The target was a bacterial nucleoside 2-deoxyribosyltransferase, an enzyme that transfers deoxyribose between nucleobases. Its site was a mostly helical surface, addressed here by a 67-residue minibinder.

Target sequence: MTVFFATSKRFYQEAEQIVNLIKNYGVIVYHPYFHLNPEAVDADPELKSRVTRQHFPEIDNSKIFYALLPKGYIGCSVTIELAYAYAKGKKIVVSEEPTEYAIRPMVLEVCNPKQFIARFKKT

Starting binder sequence: NEEEEFSEEEKKIKKKMLFQLADHLWKQLKKVSNNEEEGGSPEEREFMMELLFEVIEVVEKAIAALN

Structure prediction before any mutation:
């Protein structure tokens, strides 16, 4: 089972804890670089573009696109990644219903982090 | 394994969803071009627009593949 894990950089601390738990069950997880300095990346547009584009092959290699959306917040970068995943026929799972109505039809399943982690316990 | 074949009805539904997604991405592109996005250096805006164009193209190719 291979998962692409997406979230806004403001949620990276929460995301890292979830990703580490999922990895403990033997799941292959593509995820953001949680410790790459976000301000240094934002200050270098060429680096930011390269990091973001690197995610498209990772999505190609995943079965599930999982987005952590606290309170349904989805930013532009996660919207881009989700749109790519949907167009490539990936299963879209989110932690909470997106506040953006245009994205809601793309969502296959709403599954909070505890529920998502639990599905890998027996695999 | 092979791609599943979609019925004509399933293709129409999938195309409708992809068109709605493309429309949303164009609206996001307009917001970014009008400086209405979060995060805001001119260079960051330019790269975000480029990424949006790329994903819109991917979505349009997915629509074309259903024809």
């Amino acid at each position: 089972m291979t998962v692409f894990f997406a979230t806004s950089k403001r949620f990276y601390q929460e995301a890292e804890q979830i990703v580490n738990l999922i990895k403990n069950y033997g799941v292959i997880v593509y995820h953001p670089y949680f410790h790459l300095n976000p301000e240094a990346v934002d200050a270098d547009p060429e680096l930011k573009s390269r990091v973001t584009r690197q995610h498209f092959p990772e999505i190609d290699n995943s079965k599930i696109f999982y987005a952590l959306l606290p309170k349904g917040y989805i930013g532009c970068s996660v919207t881009i990644e989700l749109a790519y995943a949907y167009a490539k026929g990936k299963k879209i799972v989110v932690s909470e219903e997106p506040t953006e109505y245009a994205i809601r039809p793309m969502v296959l399943e709403v599954c909070n982090p505890k529920q998502f982690i639990a599905r890998f316990k027996k695999t | 394994n092979e791609e599943e074949e979609f019925s004509e009805e399933e293709k129409k539904i999938k195309k409708k969803m992809l068109f709605q997604l493309a429309d949303h991405l164009w609206k996001q592109l307009k917001k970014v071009s009008n400086n209405e996005e979060e995060g805001g250096s001119p260079e960051e805006r330019e790269f975000m627009m480029e990424l949006l164009f790329e994903v819109i193209e991917v979505v349009e190719k997915a629509i074309a593949a259903l024809n």

All structures and outcomes reported here were computed, not measured.

Initially, binder helix 1 placed Met17, Leu18, Leu21 and Leu25 on a patch formed by target Ala83, Tyr86, Ala87 and Met106. Helix 2 ran from target Pro45 past Arg53, Phe56 and Ile80 to Ala87. Each variant was built on and compared with the baseline, the best design up to that point. Mutations always refer to the binder.

## Variant 1

Grafting Leu21→Tyr/Glu43→Lys/Phe47→Tyr/Ala62→Ile onto the baseline greatly loosened its predicted grip, and the mutations were discarded. No reliable pose emerged. Binder Leu21 had rested against target Ala83, Tyr86 and Met106, and binder Ala62 against target Ala87. Larger side chains may have crowded these spots, although no mutation was isolated.

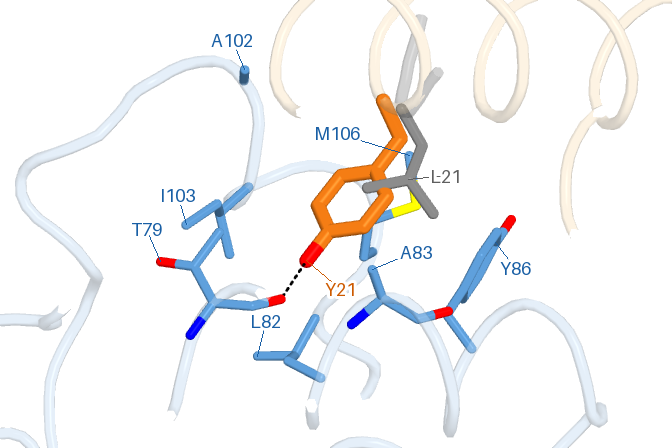
Leu21→Tyr, with the old side chain gray, the new one orange, and target residues including Ala83, Tyr86 and Met106 blue. Only one of the repeated predictions is pictured each time, with dashes for its possible hydrogen bonds; the text goes by what most predictions agree on, which may be fewer bonds.

## Variant 2

The Leu18→Met/Glu38→Ile/Glu50→Gln/Leu51→Tyr variant showed poorer predicted binding and was dropped. Met18 preserved the existing contacts, but Ile38 lost a hydrogen bond to target Tyr73, and Gln50 a salt bridge to target Arg53. Tyr51 kept target Thr52 while trading Arg53 for Phe56 and Ile80. Either the polar losses or the bulky ring could have contributed.

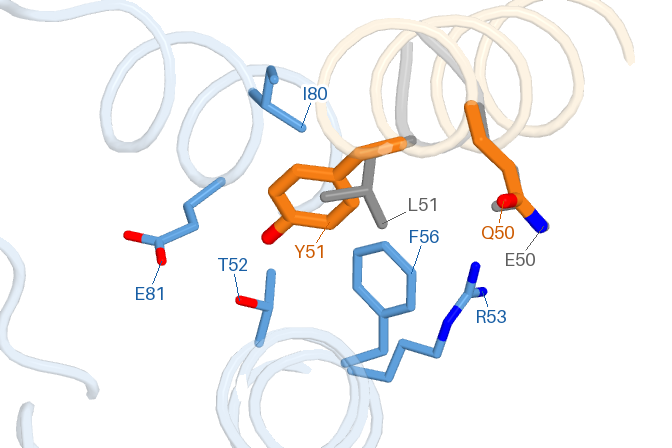
Leu51→Tyr/Glu50→Gln with target Thr52, Arg53, Phe56 and Ile80.

## Variant 3

Judged against the baseline, Met17→Lys/Leu21→Gln diminished modelled binding and was not kept. Both helix 1 positions retained their partners, and Lys17 added a hydrogen bond to the backbone of target Pro105. The cost of placing polar groups against target Tyr86 and Met106 probably outweighed that bond.

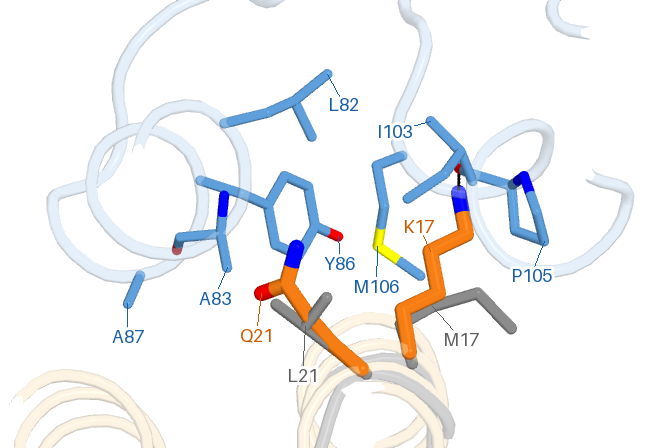
Met17→Lys/Leu21→Gln with target Ala83, Tyr86, Pro105 and Met106.

## Variant 4

Leu18→Ile/Glu38→Leu/Glu44→Ile/Val55→Gly yielded a binder predicted to grip far less firmly, so the baseline stood. The complex could not be modelled with confidence. Val55, in helix 2, had covered target Phe56 and Ala83. Glycine removes such packing and tends to destabilize helices, making it a plausible but unproven cause.

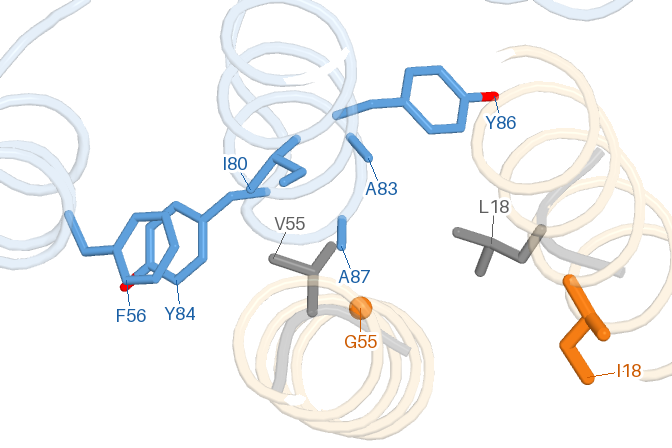
Val55→Gly/Leu18→Ile laid onto the earlier design's pose, with target Phe56, Ala83, Tyr86 and Ala87.

## Variant 5

Under Lys14→Phe/Leu18→Phe/Phe47→Tyr/Met48→Ile, computed affinity fell sharply, and the variant was rejected. In the baseline, Lys14 and Leu18 lay by target Tyr86, while binder Phe47 met target Pro45, Glu46 and Ser49, and binder Met48 met target Cys76. Added bulk or branching may have fitted poorly, but no dependable pose was available to check.

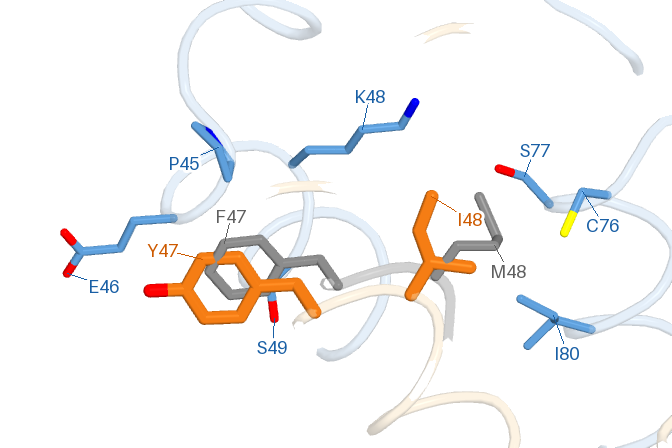
Phe47→Tyr/Met48→Ile with target Pro45, Glu46, Ser49 and Cys76.

## Variant 6

With Glu2→Pro/Glu54→Asp in place, the binder was expected to bind better and became the baseline. Loop position 2 made no lasting target contact before or after, and the shorter Asp54 preserved the salt bridge from helix 2 to target Arg53. The contacts did not explain the gain.

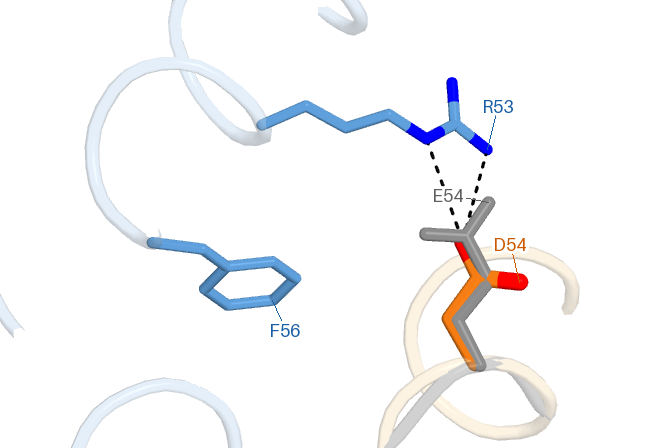
Glu54→Asp with target Arg53 and Phe56.

## Variant 7

Introducing His24→Phe loosened the predicted grip, so histidine stayed. The new ring on helix 1 kept target Glu100, Ala102 and Ile103 and added Thr79, while binder Leu52 lost target Cys76. Histidine's polar ring may better suit a position beside an acidic residue.

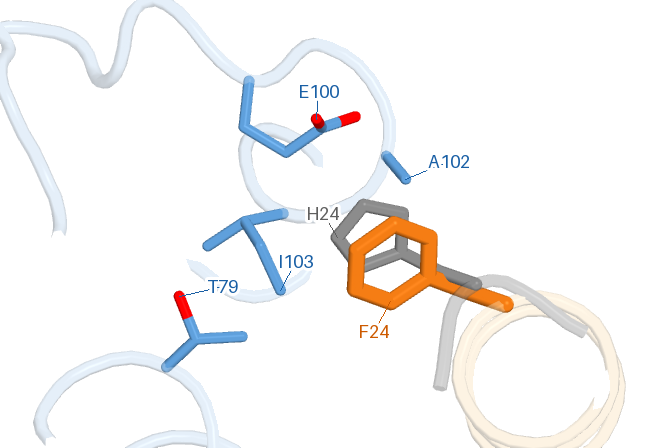
His24→Phe with target Thr79, Glu100, Ala102 and Ile103.

## Variant 8

The Gly40→Phe variant showed essentially unchanged predicted binding and was not adopted. Unlike glycine, the loop phenylalanine grazed target Cys76. However, binder Met48, Leu52 and Val55 lost contact with target Ile80, Cys76 and Phe56, respectively, perhaps offsetting any benefit.

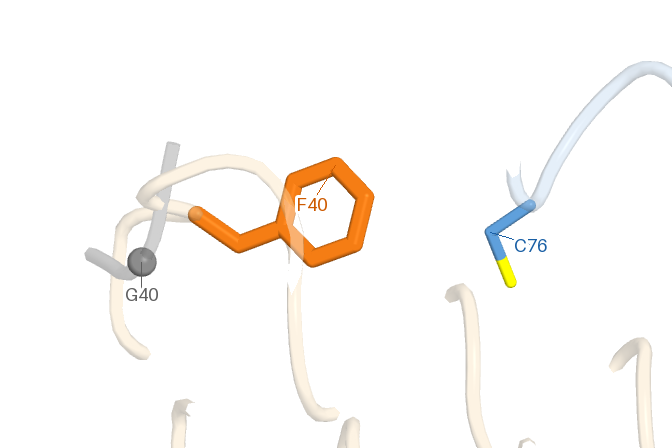
Gly40→Phe with target Cys76.

## Variant 9

Relative to the baseline, Gln28→Tyr weakened computed binding and was discarded. Glutamine at this helix 1 position had only brushed target Cys76, whereas tyrosine lay against both Cys76 and Thr79. Binder Leu52 lost its own contact with that cysteine, so the ring may have displaced existing packing.

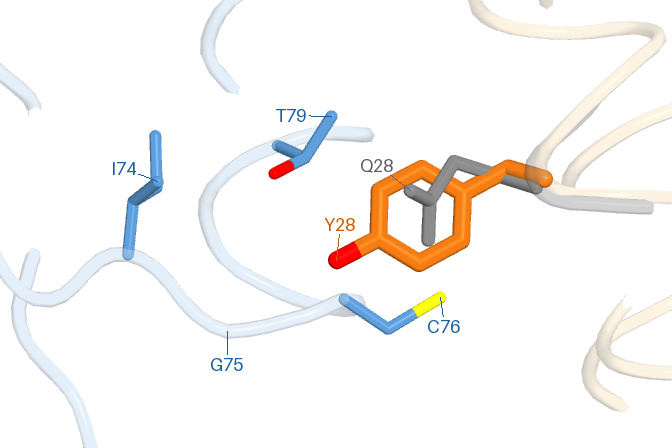
Gln28→Tyr with target Ile74, Gly75, Cys76 and Thr79.

## Variant 10

Glu50→Ala yielded a binder predicted to grip about as firmly as the baseline, which was retained. Alanine gave up a salt bridge from helix 2 to target Arg53 and made no replacement contact. That bridge appeared dispensable, possibly because binder Asp54 paired with the same arginine.

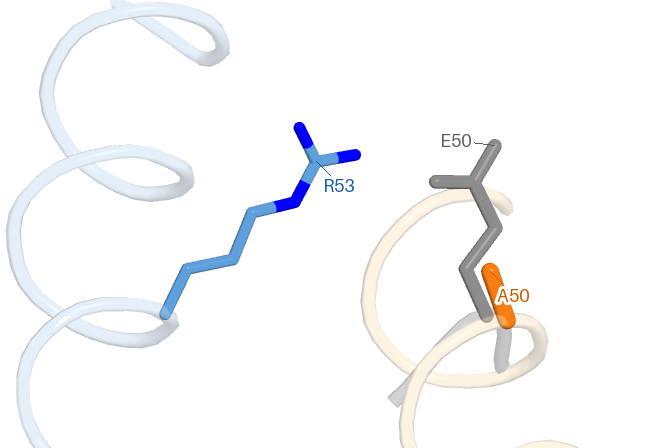
Glu50→Ala with target Arg53.

## Variant 11

Under His24→Val/Phe47→Trp, modelled affinity dropped steeply, and neither mutation was kept. Val24 still reached target Ala102 and Ile103, but not Glu100. Trp47 left target Pro45 for Lys48 and Thr52 while retaining Ser49. Binder Met48 and Leu52 also lost contacts, suggesting that the large ring disturbed helix 2, though losing histidine may have mattered too.

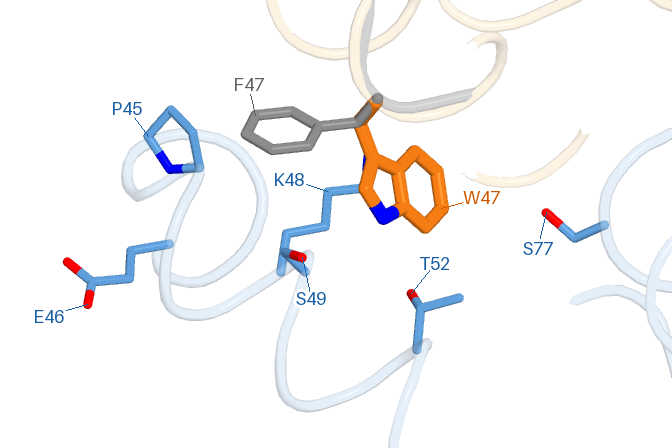
Phe47→Trp with target Pro45, Lys48, Ser49 and Thr52.

## Variant 12

With Val58→Leu, the binder was expected to bind worse, and valine remained. Leucine extended beyond target Tyr84 to Ala87 and Lys88, but binder Leu51 and Leu52 lost target Thr52 and Cys76, respectively. The longer side chain may have shifted helix 2 at the expense of packing elsewhere.

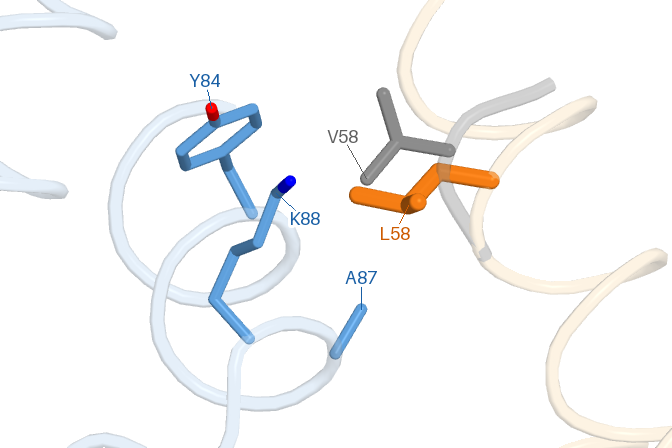
Val58→Leu with target Tyr84, Ala87 and Lys88.

## Variant 13

Grafting Glu3→Phe onto the baseline improved its predicted grip, and the mutation was carried forward. The loop glutamate had made no stable contact. Phenylalanine lightly touched target Ala87 and Gly89, and binder Pro2 settled against target Lys88. This suggested useful anchoring of the N-terminus, despite lost contacts from binder Met48 and Val55.

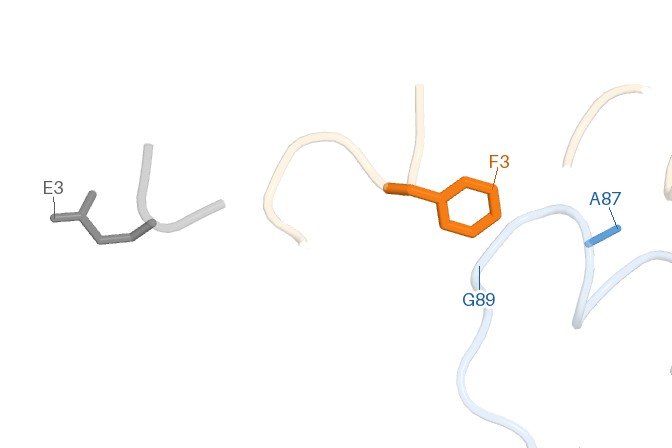
Glu3→Phe with target Ala87 and Gly89, the old binder laid onto the new pose.

## Variant 14

The Gly40→Phe variant, rebuilt on the baseline containing Phe3, again showed about the same predicted binding and was set aside. The ring skimmed target Cys76 as binder Leu52 lost it, consistent with an even exchange.

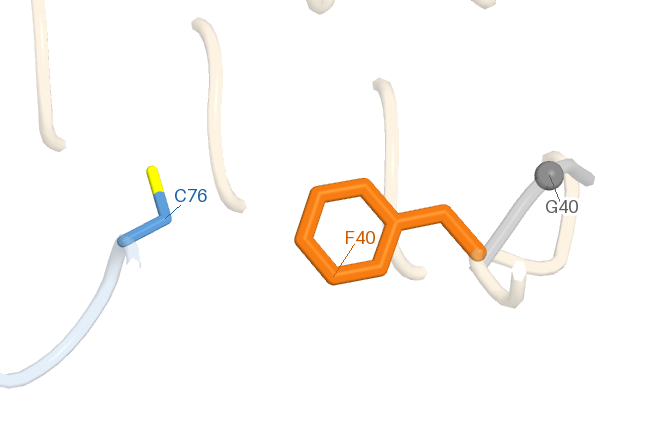
Gly40→Phe beside target Cys76.

## Variant 15

Judged against the baseline, Glu43→Met/Asp54→Glu conferred no clear change in computed binding and was not retained. Position 43 still met target Pro45, and Glu54 kept the salt bridge to target Arg53 while adding packing against it. Either acid seemed acceptable, which cautioned against crediting Asp54 alone for the gain in variant 6.

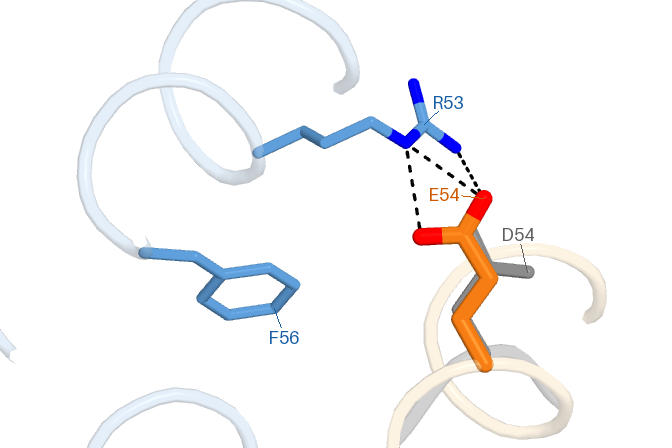
Asp54→Glu with target Arg53 and Phe56.

## Variant 16

Phe3→Leu/Leu21→Val/Met48→Ala/Glu50→Lys yielded a far weaker predicted grip and was rejected. No trustworthy pose was obtained. Smaller side chains at binder positions 21 and 48 may have left gaps over target Ala83 and Cys76, and Lys50 may have repelled target Arg53. These effects could not be separated.

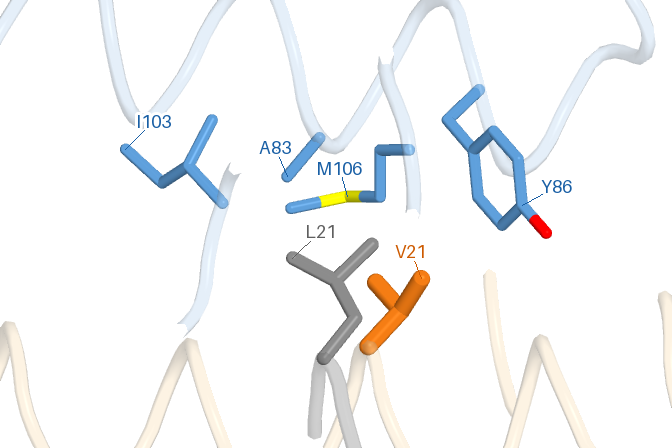
Leu21→Val with target Ala83, Tyr86, Ile103 and Met106.

## Variant 17

Under Phe19→Glu/Glu38→Gly, predicted affinity hardly moved, and the baseline stood. In this comparison, neither helix position 19 nor loop position 38 consistently touched the target before or after mutation, which probably accounted for their tolerance.

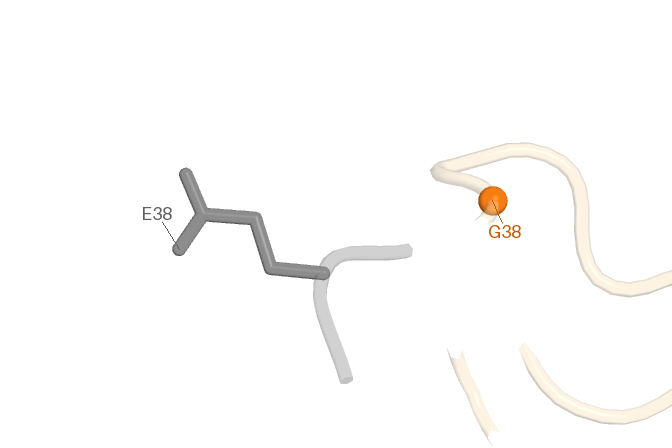
Glu38→Gly, with the old binder laid onto the new pose and no target residue near enough to draw.

## Variant 18

With Met17→Leu/Leu18→Thr/Gln28→Leu/Gly40→Phe in place, the binder was expected to bind better and became the baseline. Leu17 kept target Tyr86 but lost Met106, while Thr18 lost target Ala87 and only brushed Tyr86. In exchange, binder Leu28 covered target Cys76 and Thr79, and binder Phe40 now rested against the same cysteine. On helix 2, Glu43 and Phe47 left target Pro45, the phenylalanine moving to target Lys48 and Thr52, and binder Leu51 gained target Phe56.

Better hydrophobic enclosure of target Cys76 was a plausible explanation, with leucine perhaps fitting where the larger tyrosine had not. Because Phe40 alone had been neutral and the other mutations were never isolated, none could take sole credit.

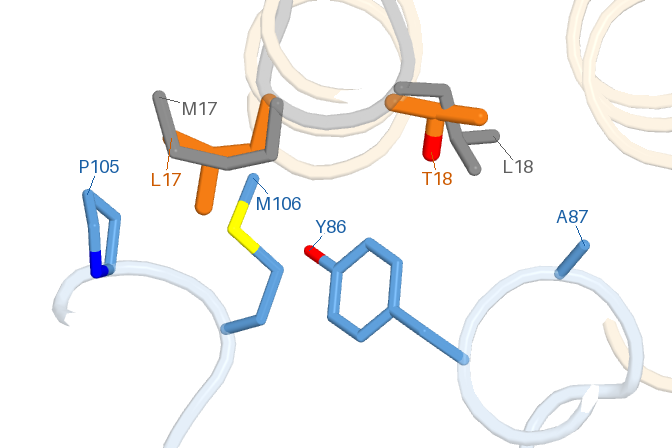
Met17→Leu/Leu18→Thr with target Tyr86, Ala87, Pro105 and Met106.

## Final design and target preferences

Variant 18 was the best design overall, with a confidently modelled interface and far better predicted binding than the start. It carried Glu2→Pro/Glu3→Phe/Met17→Leu/Leu18→Thr/Gln28→Leu/Gly40→Phe/Glu54→Asp.

Final binder sequence: NPFEEFSEEEKKIKKKLTFQLADHLWKLLKKVSNNEEEGFSPEEREFMMELLFDVIEVVEKAIAALN

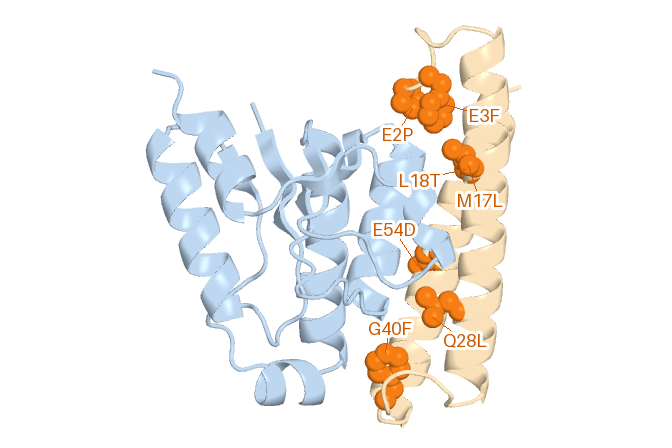
The final complex, with the target pale blue, the binder pale orange, and side chains differing from the start as orange spheres.

The predictions favored an aliphatic core, with binder Leu21, Leu25, Leu51, Leu52, Val55, Val58, Val59 and Ala62 covering the surface around target Phe56, Ile80, Ala83, Tyr84, Tyr86 and Ala87. Beside it, they favored hydrophobic side chains at binder positions 28, 40 and 48 together around target Cys76, and phenylalanine at position 47 against target Lys48, Ser49 and Thr52. At the edges, they favored binder Phe3 near target Ala87 and binder His24 beside target Glu100. Either acid at binder position 54 served target Arg53, while the salt bridge from position 50 was optional.

The clearest mutations to avoid were His24→Phe, Gln28→Tyr and Val58→Leu, each of which added local contacts yet lowered predicted affinity. With less certainty, because the mutations came in combination, the predictions also disfavored resizing Leu21 or making it polar, enlarging Phe47, and trimming Met48 or Val55.